Side-chain substitutions in a nanobody against bis(5'-nucleosyl)-tetraphosphatase

A leucine sits on a strand of the target, bis(5'-nucleosyl)-tetraphosphatase (symmetrical), within reach of all three binding loops (CDRs) of the starting nanobody. Around it lie other nonpolar side chains, accessible backbone and several acidic residues. Every structure and binding effect described here is predicted by computation, with nothing measured.

Target sequence: MSTFAIGDVHGCFSTLEALFDRLEFDEENDDLWMVGDLINRGPRSLDALRWAKRMSERLGSRFVVVLGNHELHLLAADRGWAKERGKDTLGDILAAPDRDELVAWVARWPVLHRQGDRILVHAGLLPEWTAEQAEKWARRVESGLAKPKRARELLRRAGKGADTADPEWRALGALTRLRALTATGEFCDYTGPPDETPVGCTPWFRRSDRKTRDQTIVAGHWAANGLRLEPGLVVLDSGAFWGGLLSAVRLDDGEVYQQPNLDQ

Starting nanobody: QLQLVETGGGLVKPGGSLRLSCVVSGFTIRNSHMAWVRQAPGKELEWVSSIIPIQGSTYYEDSVKGRFTISTDNAKNTLYLQMSSLKPEDTAVYYCARAYFDLKNRKYWGQGTQVTVSS

This is the structural model for those sequences.
Amino acid sequence: MSTFAIGDVHGCFSTLEALFDRLEFDEENDDLWMVGDLINRGPRSLDALRWAKRMSERLGSRFVVVLGNHELHLLAADRGWAKERGKDTLGDILAAPDRDELVAWVARWPVLHRQGDRILVHAGLLPEWTAEQAEKWARRVESGLAKPKRARELLRRAGKGADTADPEWRALGALTRLRALTATGEFCDYTGPPDETPVGCTPWFRRSDRKTRDQTIVAGHWAANGLRLEPGLVVLDSGAFWGGLLSAVRLDDGEVYQQPNLDQ
Amino acid sequence: QLQLVETGGGLVKPGGSLRLSCVVSGFTIRNSHMAWVRQAPGKELEWVSSIIPIQGSTYYEDSVKGRFTISTDNAKNTLYLQMSSLKPEDTAVYYCARAYFDLKNRKYWGQGTQVTVSS
């Protein structure tokens, strides 16, 4: 029995299928984790989502996928709370006959999954959080997302009506969008390589005051990071859609799997 | 069976060089996250360098960056650490390790090789 973790797919379903075949995954015994951002940008978002739903049905609790910022965007777009962005490729989902079932299923995804000393999250964790606090904030955020009125508030963007003093809004931002922080705890607007982070900003995983250093954090989101395997840190966004590779890691022993993009 | 065997340690003067080798059997290093980790007398374990050979990515702890080079020979299933400009503070037992991101799992470590830097 092994736990495999797969990075950001972004609708690159042909790539996902090829990578998954390389895992020699044992459907009776193995666990599968996905970091979110399964959809959007690439050409086959609907196919990827349907595949994940079938995987969830077959594996039950042995399959976990967390919400990424692109899944949150789907939820907002489905309700008419967000406009189509220039690079969005959600149209296949929004036009599908099973749209309502798929969107309802995505809405039930966790924003964080904890198992033993491992934490699965899309983006990052605030430095002041212990593992227990991160889990509590995740459950609060998920409860809020399940309530339409509260979900609308939580899905608002900074500078577009968001209450940035709302601690649940901040927690959702950390779990699904965070890359780097200022000394005072504000989110930096930087998307480049972590090792080139501007003065005044620090990658969330580099914060010296981070309380989750005793955990193995499995995350995606930060494409310019690439595949990064360090003490307590497994970052799996290697930029599959952007000309890089789709990555997976067998967490038990560190076996690395990579698949070049087949969806171009 | 799984085996990681380090060699190449020894006594060297400050400013000198050594090349550590780790011959691996039981798994393929090309598909692995491999690391060098060290422990000085009376100190905690310290990550030194890591490599993801399939991606070609290398990473270094700040104090060794520019002085140490991690590499592999995938055909020989062997991991290397080329050490130069050695300092007394580099004195340690050096371990070859797989999956070092898992902080509590030493299942895939070698037995280590001693490096001593002194005048």

Numbering runs sequentially along each chain, without an antibody scheme. Each step modifies the reference, the best design so far.

Step 1 makes His33→Thr in CDR1 and gives a better predicted binder, which becomes the reference. Histidine lies against target Leu229 and hydrogen bonds to its backbone, whereas threonine keeps only the packing. Binder Tyr100 now bonds to that backbone and settles against target Leu229 and Glu230, suggesting that the smaller residue makes room for its ring.

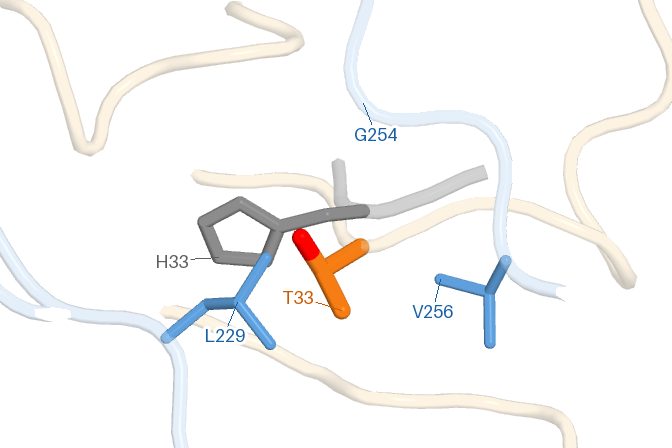
His33→Thr beside target Leu229, Gly254 and Val256, with the old side chain gray, the new one orange and target residues blue. Dashes in these pictures mark polar contacts in a single prediction; a bond that most other predictions lack is treated as absent in the text.

Step 2 pairs Asn31→Ile with Thr33→Trp in CDR1, and the result is a far poorer predicted binder. In the reference, binder Asn31 shares a backbone hydrogen bond with target Val256, and Thr33 touches target Leu229. The variant cannot be placed reliably on the target. Tryptophan may crowd the interface, though its effect cannot be separated from the isoleucine's.

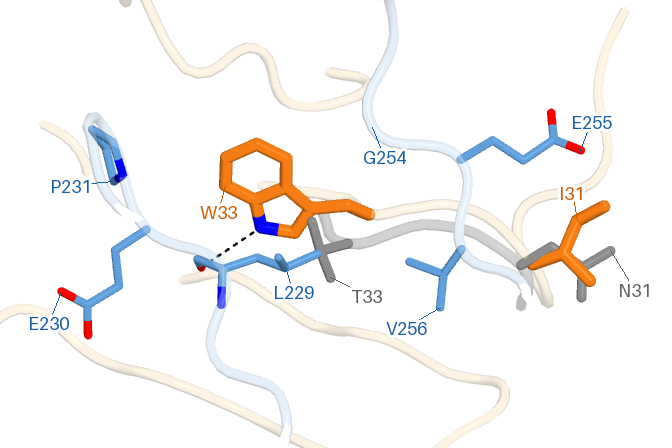
Thr33→Trp and Asn31→Ile with target Leu229 to Pro231 and Gly254 to Val256.

Step 3, Arg98→Glu with Lys104→Thr in CDR3, yields a much poorer predicted binder. Binder Arg98 forms salt bridges with target Asp253 and Glu255, and Lys104 forms one with target Asp117. No dependable bound arrangement emerges for the variant, plausibly because one positive charge is reversed and another removed opposite acidic residues.

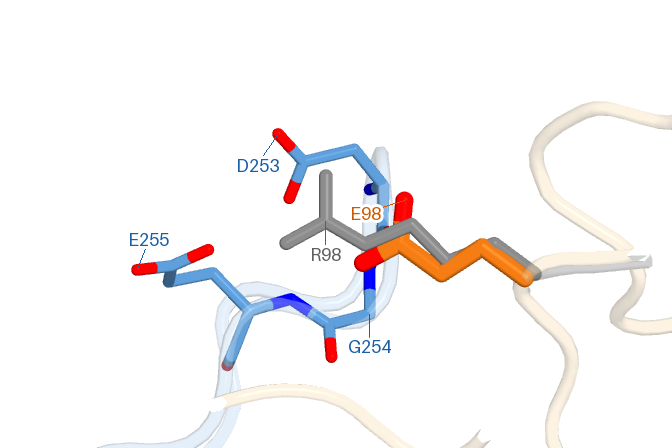
Arg98→Glu, overlaid on the reference pose, near target Asp253, Gly254 and Glu255.

Step 4 introduces Tyr100→His and Asp102→Phe in CDR3, making a far poorer predicted binder. Binder Tyr100 covers target Leu229, Glu230 and Pro231, while Asp102 sits near the like charge of target Asp117. Despite removing that possible repulsion, the variant has no convincing placement. Either the smaller, more polar ring at 100 or the bulk at 102 could be responsible.

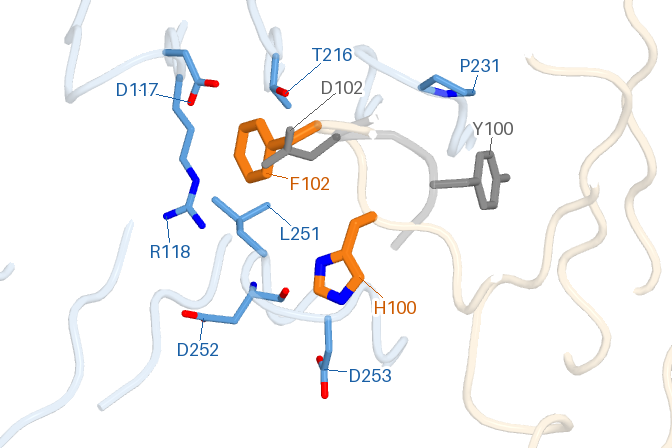
Tyr100→His and Asp102→Phe with target residues including Asp117, Thr216, Pro231 and Asp253.

In step 5, Phe101→Asp in CDR3 produces a much poorer predicted binder. The phenylalanine occupies a largely nonpolar patch formed by target Leu229, Val234, Val249, Leu251 and Gly254. With aspartate, the complex is no longer modelled with confidence. A short carboxylate probably loses that packing and is costly to withdraw from water.

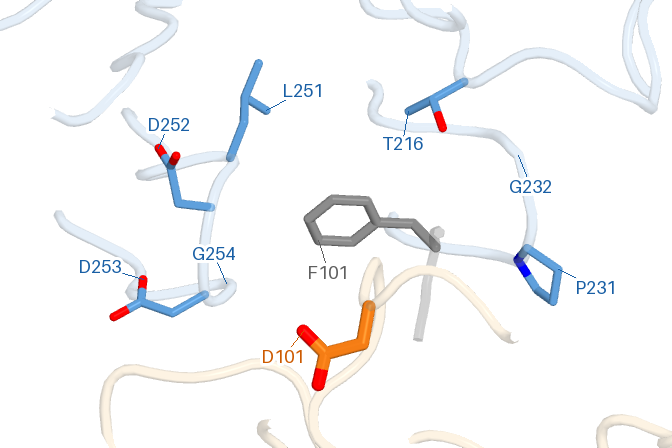
Phe101→Asp, overlaid on the reference pose, with target residues including Gly232, Leu251 and Gly254.

Step 6 combines Tyr100→Phe and Phe101→Tyr. This is a better predicted binder, and both substitutions enter the reference. Binder position 100 gives up its hydrogen bond to target Leu229 but retains its ring contacts. Tyr101 keeps most of the phenylalanine's packing, loses target Val249, and adds hydrogen bonds to the backbone of target Leu251 and Gly254. A hydroxyl seems more useful at 101 than at 100, although neither change is tested alone.

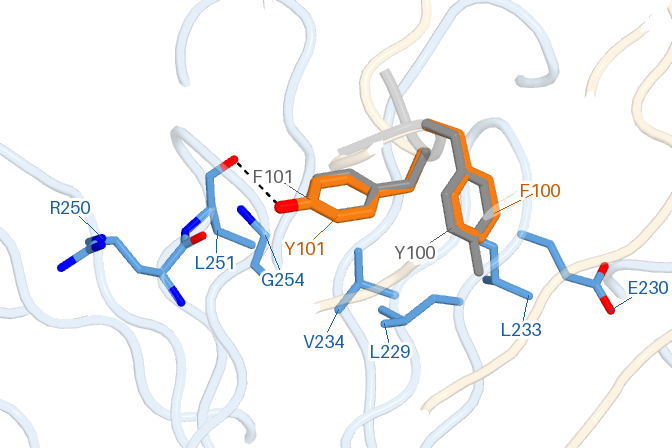
Phe101→Tyr and Tyr100→Phe among target residues including Leu229, Val234, Leu251 and Gly254.

With Ile54→Trp in CDR2 and Arg98→Lys in CDR3, step 7 gives a far poorer predicted binder. Tryptophan keeps contact with target Gln258, adds a hydrogen bond to it and reaches Val256. Lysine preserves the salt bridges but loses arginine's packing and backbone hydrogen bond at target Asp253. Binder Asn31 and Tyr59 also lose their bonds to the target backbone, so the new contacts may come at the price of a shifted fit.

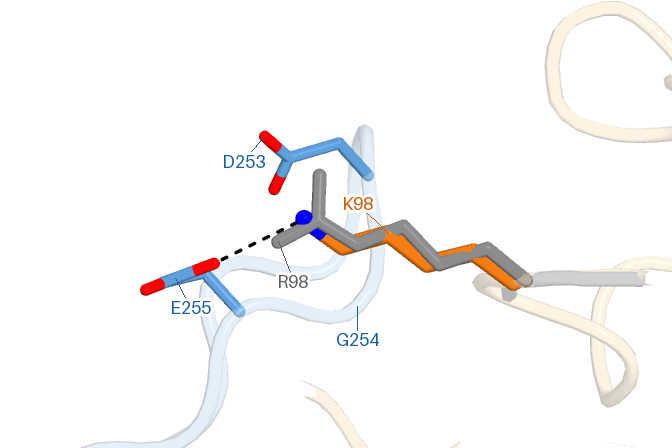
Arg98→Lys beside target Asp253, Gly254 and Glu255.

Step 8 tries Ser32→Asn in CDR1, which makes a poorer predicted binder. Serine only grazes target Gly254 to Val256, while asparagine hydrogen bonds to the backbone of target Glu255. The contacts do not explain the decline.

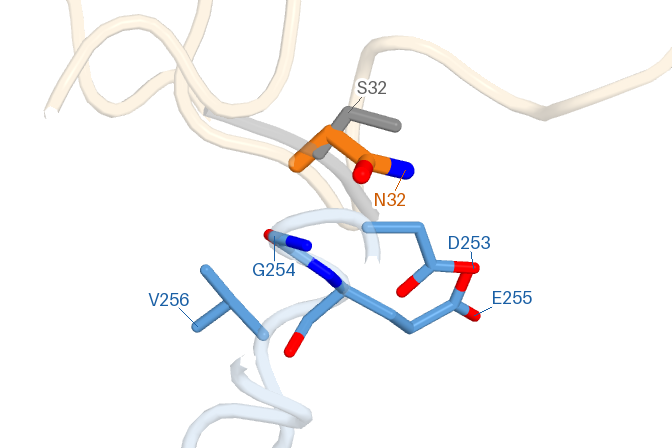
Ser32→Asn alongside target Asp253 to Val256.

Arg98→Asn and Tyr101→Arg, in step 9, leave a much poorer predicted binder. No trustworthy complex is obtained. Asparagine cannot supply the salt bridges to target Asp253 and Glu255, and arginine at binder position 101 would bring charge to the nonpolar patch around target Val234. Both may contribute.

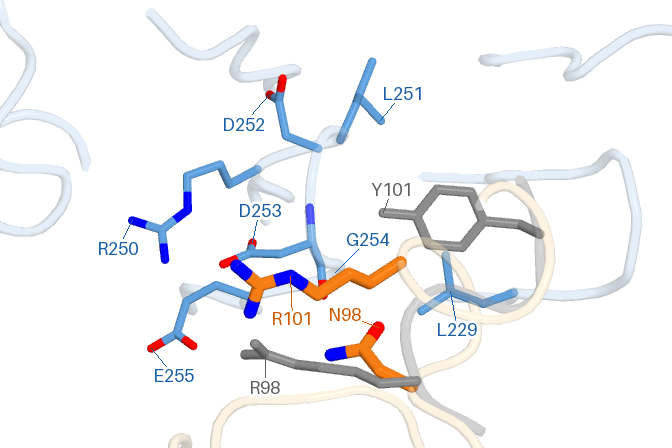
Tyr101→Arg and Arg98→Asn, overlaid on the reference pose, with target Leu229 and Arg250 to Glu255.

Step 10 makes Thr33→Gly in CDR1 and Tyr59→Gln in CDR2, giving a far better predicted binder and a new reference. Binder Thr33 by now rests on target Leu229 and Val256 and shares a backbone hydrogen bond with Gly254, whereas glycine hardly reaches them. Gln59 gives up tyrosine's bond to the backbone of target Leu227 and only brushes Arg228 and Glu230. Binder Arg98 gains packing against target Glu255. These contacts alone do not account for so large a gain. Smaller side chains may let the nanobody seat more comfortably, but the credit belongs to the pair.

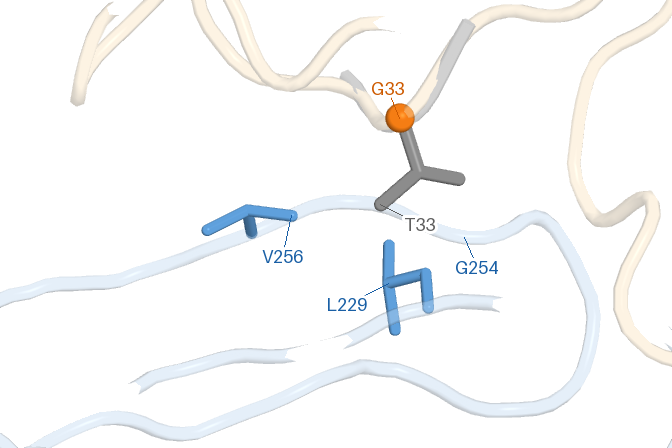
Thr33→Gly facing target Leu229, Gly254 and Val256.

The step 11 variant, with Gln55→Ile in CDR2 and Arg98→Tyr in CDR3, is a far poorer predicted binder. Isoleucine still touches target Leu227 but cannot make glutamine's hydrogen bonds to that residue's backbone and to target Gln258. Tyrosine lies against target Asp253 without arginine's salt bridges or hydrogen bond, and binder Tyr101 loses contact with target Leu229. Packing alone appears not to replace these polar interactions.

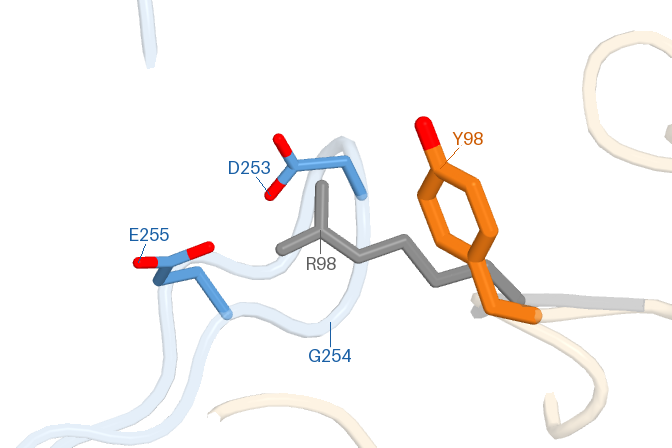
Arg98→Tyr next to target Asp253, Gly254 and Glu255.

Step 12 brings Gly33→Ile in CDR1 and Leu103→Val in CDR3, and a much poorer predicted binder results. Isoleucine gains packing on target Leu227, Leu229 and Val256, while valine keeps target Pro231 and adds Asp214. However, binder Ile52 leaves target Leu229, and Gln55 loses its backbone bond to target Leu227. Bulk at 33 may displace CDR2, consistent with the earlier substitutions there, though valine could share the blame.

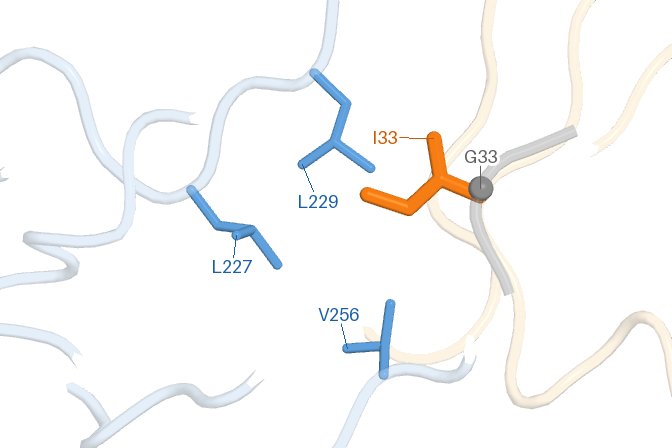
Gly33→Ile with target Leu227, Leu229 and Val256.

In step 13, Leu103→Gly and Tyr108→His in CDR3 make a far poorer predicted binder. Glycine loses leucine's contact with target Pro231, and histidine only skims target Asp253, where tyrosine rests. Binder Arg98, Ala99 and Phe100 also lose some packing, suggesting that one or both replaced residues help hold the loop against the target.

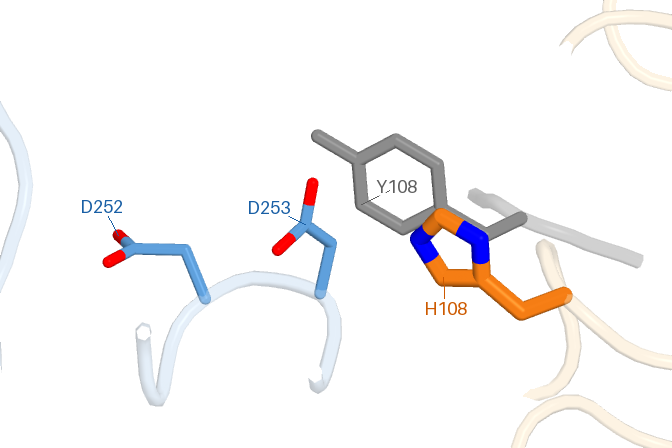
Tyr108→His near target Asp252 and Asp253.

Step 14 tests Ala99→Asn in CDR3, and the variant is a poorer predicted binder. Both side chains touch target Asp253, but with asparagine, binder Phe100 loses target Pro231 and binder Tyr101 loses target Leu229. The larger residue probably nudges the neighbouring rings out of position.

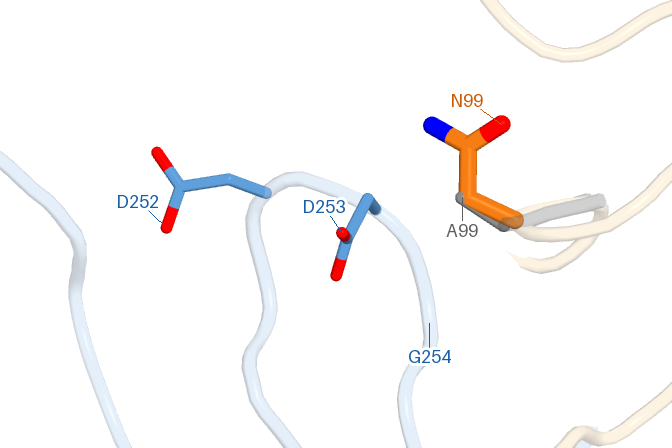
Ala99→Asn beside target Asp252, Asp253 and Gly254.

The best design overall is the reference from step 10, carrying His33→Gly, Tyr59→Gln, Tyr100→Phe and Phe101→Tyr. It is a far better predicted binder than the start, and its interface is modelled with confidence.

Final sequence: QLQLVETGGGLVKPGGSLRLSCVVSGFTIRNSGMAWVRQAPGKELEWVSSIIPIQGSTQYEDSVKGRFTISTDNAKNTLYLQMSSLKPEDTAVYYCARAFYDLKNRKYWGQGTQVTVSS

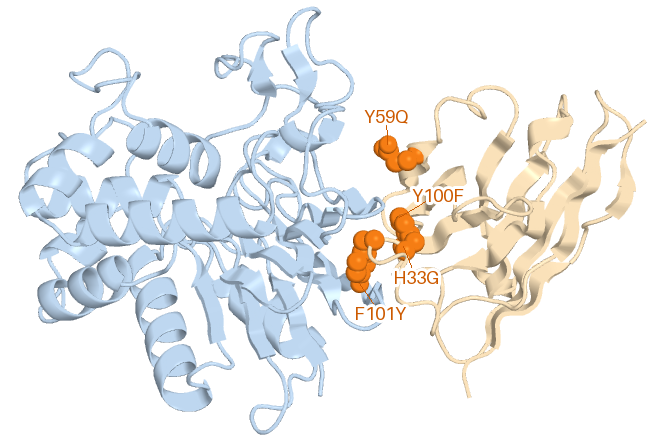
The whole final complex, with the target pale blue, the binder pale orange and side chains that differ from the start as orange spheres.

For this target, the predictions favor adjacent aromatic residues in CDR3. Binder Phe100 lies across target Leu229 to Pro231, and Tyr101 fills the nonpolar patch while hydrogen bonding to the backbone of target Leu251 and Gly254. They also favor small residues nearby, with serine at 32, alanine at 99, and glycine at 33 in combination with glutamine at 59.

Around this core, the favored design keeps Arg98 opposite target Asp253 and Glu255, Lys104 opposite target Asp117, and Gln55 bonded to target Leu227 and Gln258. Binder Leu103 and Tyr108 add packing on target Pro231 and Asp253, respectively. Support for these outer positions is less direct, since each is changed only alongside another. The predictions argue against charge at binder position 101, bulk at 33 and replacing Arg98, and against adding local contacts at the expense of existing hydrogen bonds to the target backbone.